Engineer: The target is a YutG/PgpA domain-containing protein.

Target sequence: MPDKQDIFETLNKYGITEDAITDAAMELYVPHPGIDTEELARDAFKRELDFALSDPNLCILVYAATLLEEEGESGGLPGITAQEFKRDPVYLIADEVLGIAIAKYIGGYKGMFEFTRFDQNKPGILGKLGPFLDDAIAGLIGGVSSNMYSRSLQGV

Starting binder: SRQEAFDLLYDIYYLEYGDPEIAEDEAREYVEEYGDDAFDAILFEFPGHSVEDLKELADILNSF

Predicted structure:
Amino acid sequence: MPDKQDIFETLNKYGITEDAITDAAMELYVPHPGIDTEELARDAFKRELDFALSDPNLCILVYAATLLEEEGESGGLPGITAQEFKRDPVYLIADEVLGIAIAKYIGGYKGMFEFTRFDQNKPGILGKLGPFLDDAIAGLIGGVSSNMYSRSLQGV
Amino acid sequence: SRQEAFDLLYDIYYLEYGDPEIAEDEAREYVEEYGDDAFDAILFEFPGHSVEDLKELADILNSF
């Protein structure tokens, strides 16, 4: 079954490491009961990230985004040139739909709201990614971060 | 205002349940419980958002 190690073998080729994801998440982290410090928030986020990526379905969703990014970069998407893809055309919303689906799968509607914070701000690595990976990783961060806030209230 | 909090909560709960009767009941109960503190309670559950952010995003997310 696909797992965290398998997905990072693919993501690393885009410079997307677990540390890069966590660093981006911490740029927009808000102090909250149980995670009052960045150190506590980093630990909580990494635990929730590990838990989320233990789900093979989430790993496949993230992998799907990498495949779409590769096709877009090579000019393989029907009706979209590589140059057009690089500019993230306004009509292309499939990436946002995928990012929202990833966030919802992980953290429900709270994950969807948190996704938008990251997709709008694009902290850290998110500002350097193409259309599908930008939204997919923002969705991953949004879902995991929302679970970080929710789980900190329940204790761990 | 309490009506503004109700309207926002209705949109949020409609995302959750997809059912207007459930969304209305949940939003009303929330406003009845928190009264004038309803927006503060909402913002506590969505760290890093403003009320205006939540209103806009709820409309967008409900369009999917």
């Amino acid at each position: 079954m696909p797992d965290k190690q398998d997905i990072f073998e693919t993501l690393n080729k885009y410079g997307i490491t677990e540390d890069a994801i966590t660093d981006a998440a911490m740029e927009l982290y808000v102090p909250h009961p149980g995670i009052d410090t960045e150190e506590l928030a980093r630990d909580a986020f990494k635990r929730e990230l590990d838990f989320a990526l233990s789900d093979p379905n989430l790993c496949i969703l993230v992998y799907a985004a990498t495949l779409l990014e590769e096709e877009g970069e090579s000019g393989g998407l029907p009706g979209i040139t590589a140059q057009e893809f690089k500019r993230d055309p306004v009509y292309l919303i499939a990436d946002e739909v995928l990012g929202i689906a990833i966030a919802k799968y992980i953290g429900g509607y709270k994950g969807m709201f948190e996704f938008t914070r990251f997709d709008q701000n694009k902290p850290g690595i998110l500002g350097k990614l193409g259309p599908f990976l930008d939204d997919a990783i923002a969705g991953l961060i949004g879902g995991v971060s929302s679970n970080m806030y929710s789980r900190s209230l329940q204790g761990v | 205002s309490r009506q503004e909090a109700f309207d926002l909560l209705y949109d949020i709960y409609y995302l959750e349940y997809g059912d207007p009767e459930i969304a209305e009941d949940e939003a009303r109960e929330y406003v009845e419980e928190y009264g004038d503190d309803a927006f503060d309670a909402i913002l506590f559950e969505f760290p890093g958002h403003s009320v205006e952010d939540l209103k806009e995003l709820a409309d967008i997310l409900n369009s999917f």

Analyst: All structures and effects on binding here are computed predictions, not measurements.

Engineer: What does F64I do in the binder?

Analyst: Predicted binding is about the same. The binder's terminal F64 rests against target I100, which isoleucine only grazes, while binder I12 gains contact with target F113. The parent sequence keeps F64.

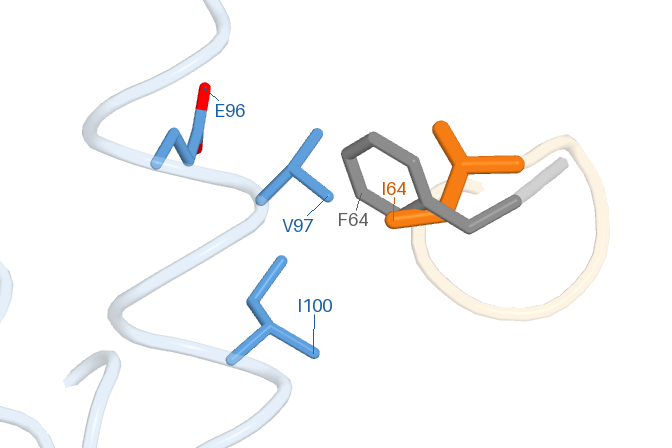
F64I beside target E96, V97 and I100, with the old side chain gray, the new one orange and target residues blue. Dashes in these pictures mark polar contacts in a single prediction; a bond that most other predictions lack is treated as absent in the text.

Engineer: What about P47W+H49Q?

Analyst: This mutant ranks worse and is dropped. In the parent's loop, P47 sits against target V30, H32 and Y149, while H49 touches target F113 and R117 and hydrogen-bonds to the F113 backbone. The mutant cannot be placed reliably on the target, and either substitution could be responsible.

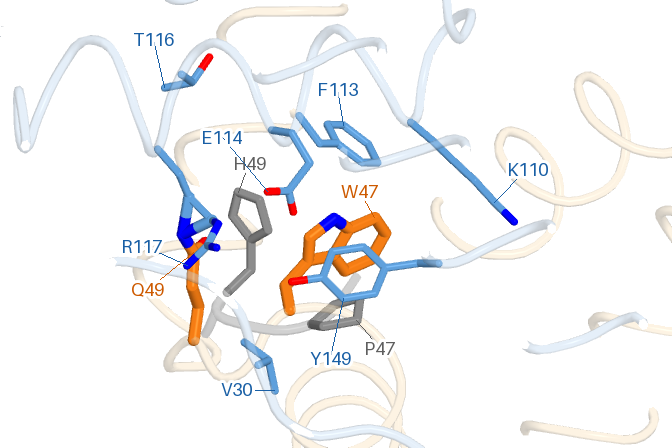
P47W+H49Q with target V30, F113, R117 and Y149.

Engineer: And E45W?

Analyst: It is expected to hurt, so E45 stays. This glutamate in binder helix 3 only brushes target K110, and with tryptophan the binding arrangement becomes uncertain. Lost charge attraction might contribute, but so faint a contact explains little.

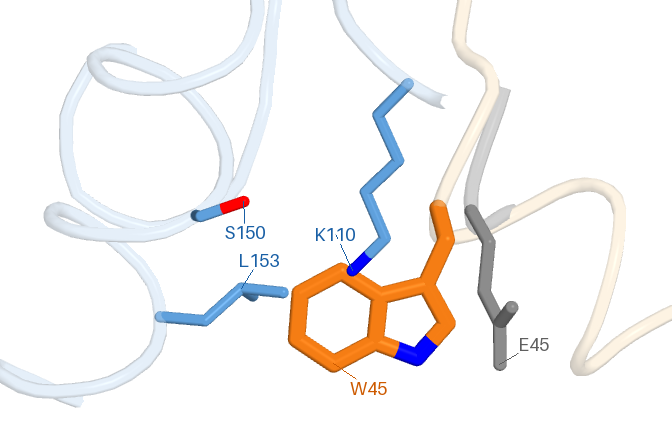
E45W near target K110, S150 and L153.

Engineer: How does G48I fare?

Analyst: Predicted binding is weaker, and G48 is retained. This binder loop residue lies just within reach of target V30 and R117, and the mutant has no dependable placement. Glycine may permit a backbone turn that larger residues resist.

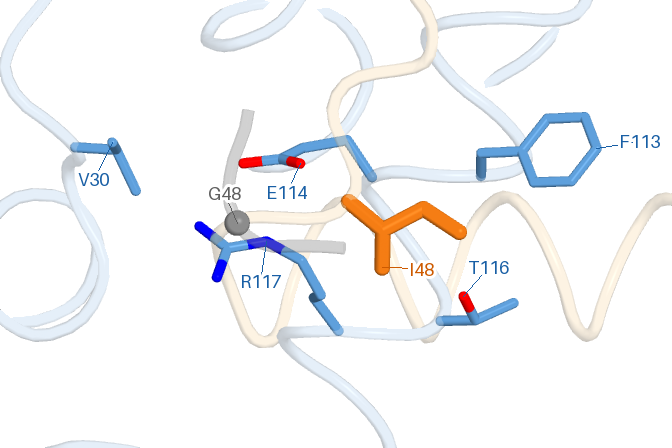
G48I laid onto the parent's pose, near target V30, F113 and R117.

Engineer: What happens with F44L+A58K?

Analyst: The ranking is essentially unchanged, and the parent sequence stands. F44, in binder helix 3, contacts target H32, P33 and L153. Leucine keeps only the L153 packing but makes a backbone hydrogen bond to H32. In binder helix 4, position 58 touches target F113 as either alanine or lysine. Contacts gained elsewhere may offset the lost packing.

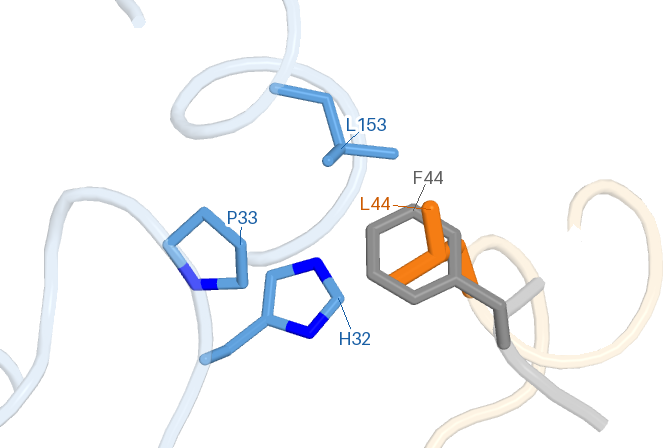
F44L with target H32, P33 and L153.

Engineer: What about E16K?

Analyst: It is predicted to boost binding and joins the parent sequence. Both side chains lie against target Y109 from binder helix 1. Elsewhere, binder I12 gains target F113, and binder F64 gains target E96. Those gains also appear in F44L+A58K without benefit, and lysine forms no salt bridge, so the contacts leave the improvement unexplained.

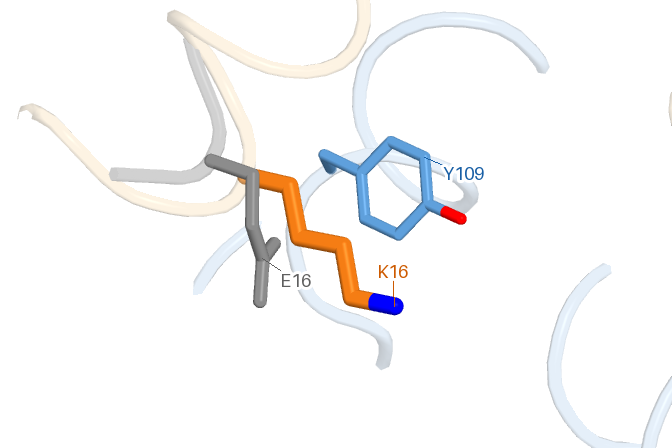
E16K beside target Y109.

Engineer: And N62L?

Analyst: This mutant ranks better and becomes the parent sequence. Position 62, in binder helix 4, makes no lasting target contact as either residue, though neighbouring L61 now reaches target T116. Leucine favors helices more than asparagine does, so it may steady this segment.

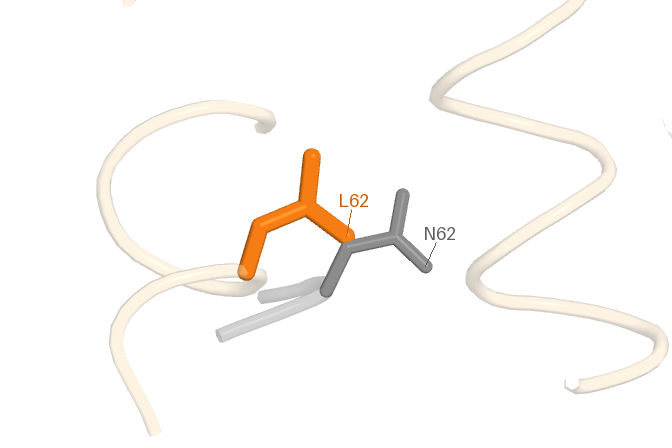
N62L, with no target residue near enough to draw.

Engineer: How does S1G+L57N fare?

Analyst: Predicted binding is far stronger, and both substitutions are carried forward. Binder position 1 has no persistent target contact before or after. In helix 4, N57 preserves leucine's packing against target F113 and T116, and adds hydrogen bonds to target T116 and Q120. An amide suits those polar partners and plausibly explains the gain, but neither substitution is assessed alone.

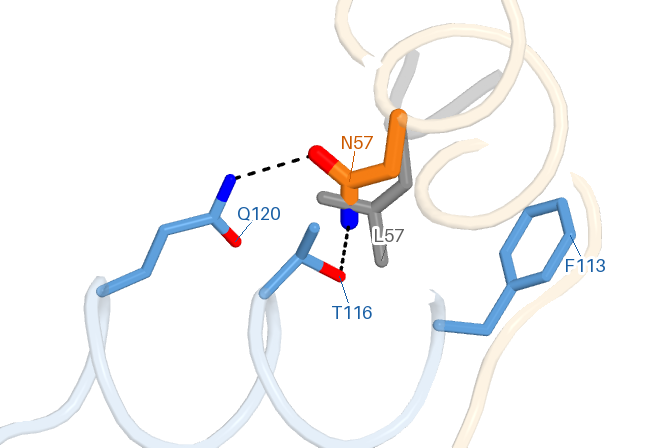
L57N with target F113, T116 and Q120.

Engineer: What does F64L do?

Analyst: It makes little predicted difference, so F64 remains. The binder's terminal ring now meets target I93, E96, V97 and I100, whereas leucine reaches only E96 and I100. This largely hydrophobic patch appears to tolerate a smaller nonpolar side chain, consistent with F64I.

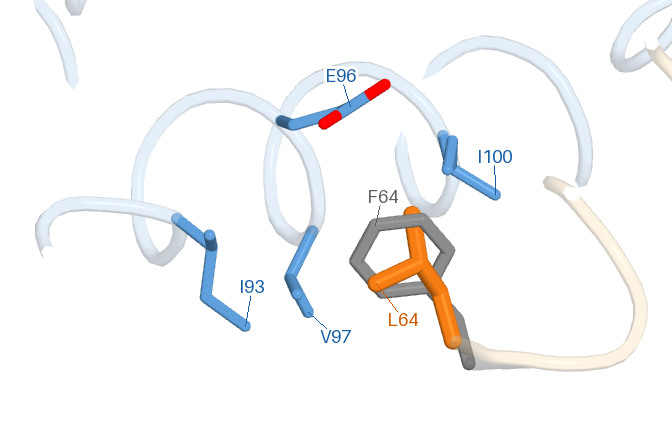
F64L beside target I93, E96, V97 and I100.

Engineer: And K16I+H49F?

Analyst: The pair ranks far worse and is discarded. Binder I16 still touches target Y109, and binder F49 keeps target F113 and R117 while adding E114. However, binder L15 loses target M112, and binder N57 loses its hydrogen bond to target Q120. The interface may shift unfavorably, though the cost cannot be assigned to either substitution.

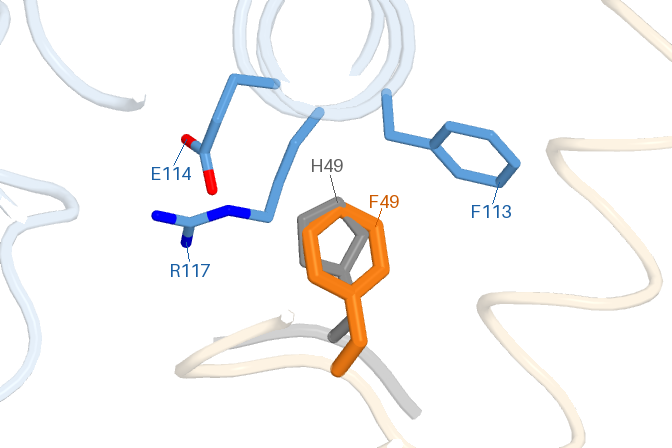
H49F with target F113, E114 and R117.

Engineer: What happens with P47G+H49L?

Analyst: It is predicted to diminish binding sharply, so the parent sequence stays. In the parent's loop, P47 meets target H32 and Y149, and H49 meets target F113 and R117. With both rings replaced, no trustworthy complex emerges, so the new contacts are unknown.

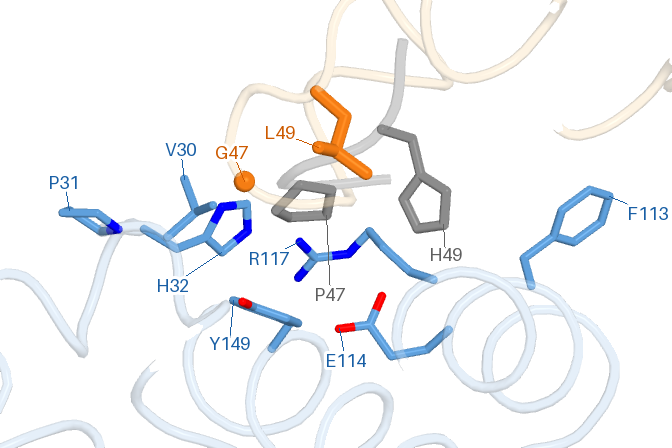
P47G+H49L laid onto the parent's pose, with target H32, F113, R117 and Y149.

Engineer: What about G48W+F64Y?

Analyst: Predicted binding is much weaker, and neither is kept. Where glycine hardly reaches the target, binder W48 presses against target F113, E114 and R117. Binder Y64 retains target E96 and I100 but loses I93 and V97. Target Q120 gains contact with binder I60 yet loses its hydrogen bond to binder N57. Either bulk in the loop or a hydroxyl at the hydrophobic patch could be the cause.

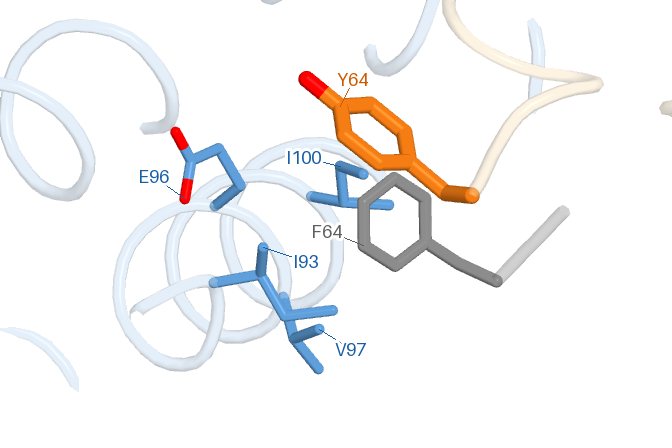
F64Y beside target I93, E96, V97 and I100.

Engineer: How does H49D+L61F fare?

Analyst: It ranks far worse and is set aside. In the parent, H49 touches target F113 and R117, while L61, in helix 4, nestles among target I100, M112, F113 and T116. The mutant's placement is unresolved. Phenylalanine might crowd that site, or aspartate might substitute poorly for the histidine ring.

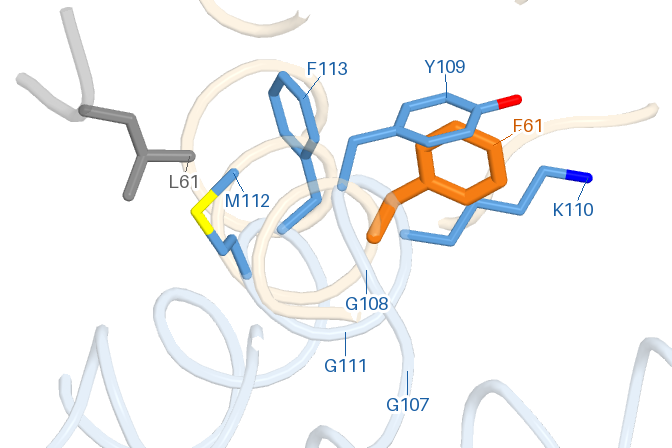
L61F laid onto the parent's pose, near target Y109, M112 and F113.

Engineer: And P47G alone?

Analyst: It is expected to hurt greatly, so P47 stays. This substitution is enough to leave the binder without a reliable fit, even with H49 present. Glycine removes the ring that meets target H32 and Y149, and probably loosens a loop that proline holds in shape.

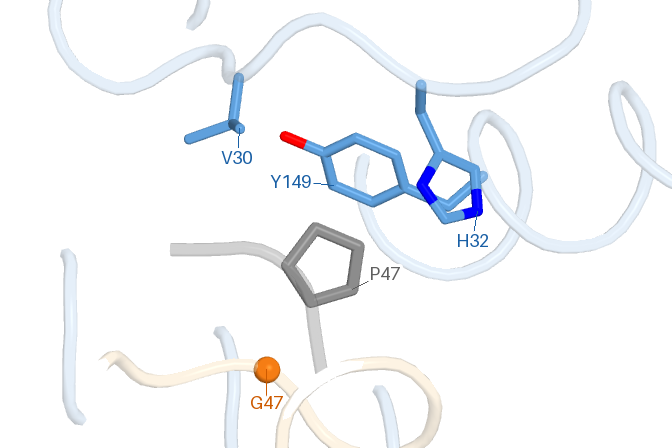
P47G laid onto the parent's pose, with target V30, H32 and Y149.

Engineer: What does K16F do?

Analyst: Predicted binding is far weaker, and K16 is retained. Phenylalanine keeps target Y109, adds target K104 and G108, and makes a backbone hydrogen bond to K104. Binder Y13 also gains target Y109, and binder E45 forms a salt bridge with target K110. Binder L15 loses target M112, which may matter, but the contacts do not account for so large a drop.

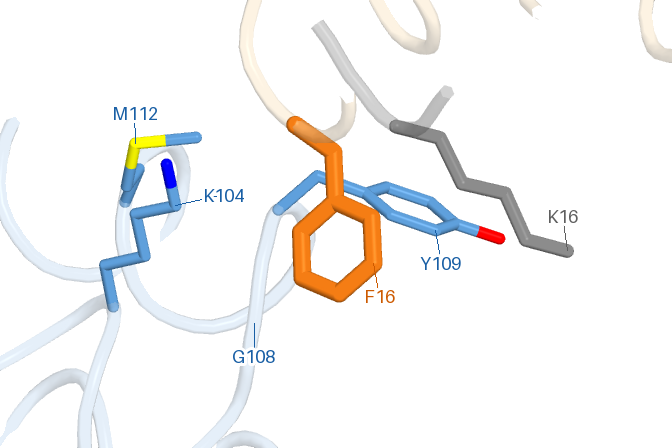
K16F with target K104, G108, Y109 and M112.

Engineer: What about K16E?

Analyst: The reversion ranks worse, leaving the parent sequence unchanged. Glutamate still lies against target Y109 and hydrogen-bonds to its backbone, with a backbone hydrogen bond to target K104 as well. Despite further gains elsewhere, binder L15 loses target M112 and binder F64 loses target V97. Every mutant replacing K16 loses that L15 contact, so lysine may help position helix 1.

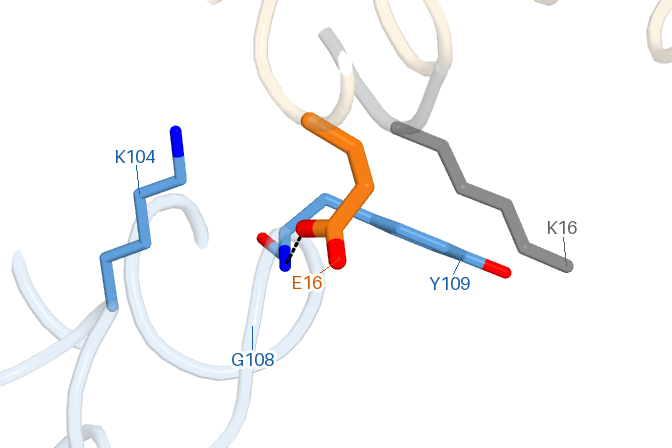
K16E beside target K104, G108 and Y109.

Engineer: Which design ranks best overall?

Analyst: The one carrying S1G+E16K+L57N+N62L. It ranks far better than the start, and its interface is predicted with confidence.

Final binder: GRQEAFDLLYDIYYLKYGDPEIAEDEAREYVEEYGDDAFDAILFEFPGHSVEDLKENADILLSF

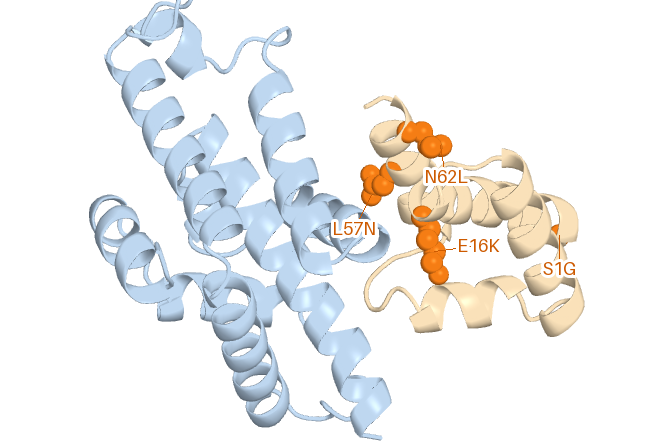
The final complex, with the target pale blue, the binder pale orange and side chains that differ from the start as orange spheres.

Engineer: What does this target want from a binder?

Analyst: The predictions favor a mostly nonpolar surface around target F113, supplied by binder I12, L15, F46, L54, A58 and L61. Beside it, they favor an amide at binder 57 that hydrogen-bonds to target T116 and Q120, although that evidence comes paired with S1G. Lysine is preferred at binder 16, against target Y109, and leucine at binder 62 appears to help indirectly.

The binder's loop does best with proline at 47, against target H32 and Y149, and glycine at 48. H49 is the cautious choice, since its replacements all rank lower but never occur alone. Binder 64 accepts phenylalanine, leucine or isoleucine near target I100, and binder 44, against target L153, tolerates leucine alongside A58K.

In the binder, the predictions argue against removing P47, enlarging G48, placing tryptophan at 45 or exchanging K16 for phenylalanine or glutamate. They also discourage adding aromatic bulk just to gain contacts, since mutants that reach new target residues this way can still rank far worse.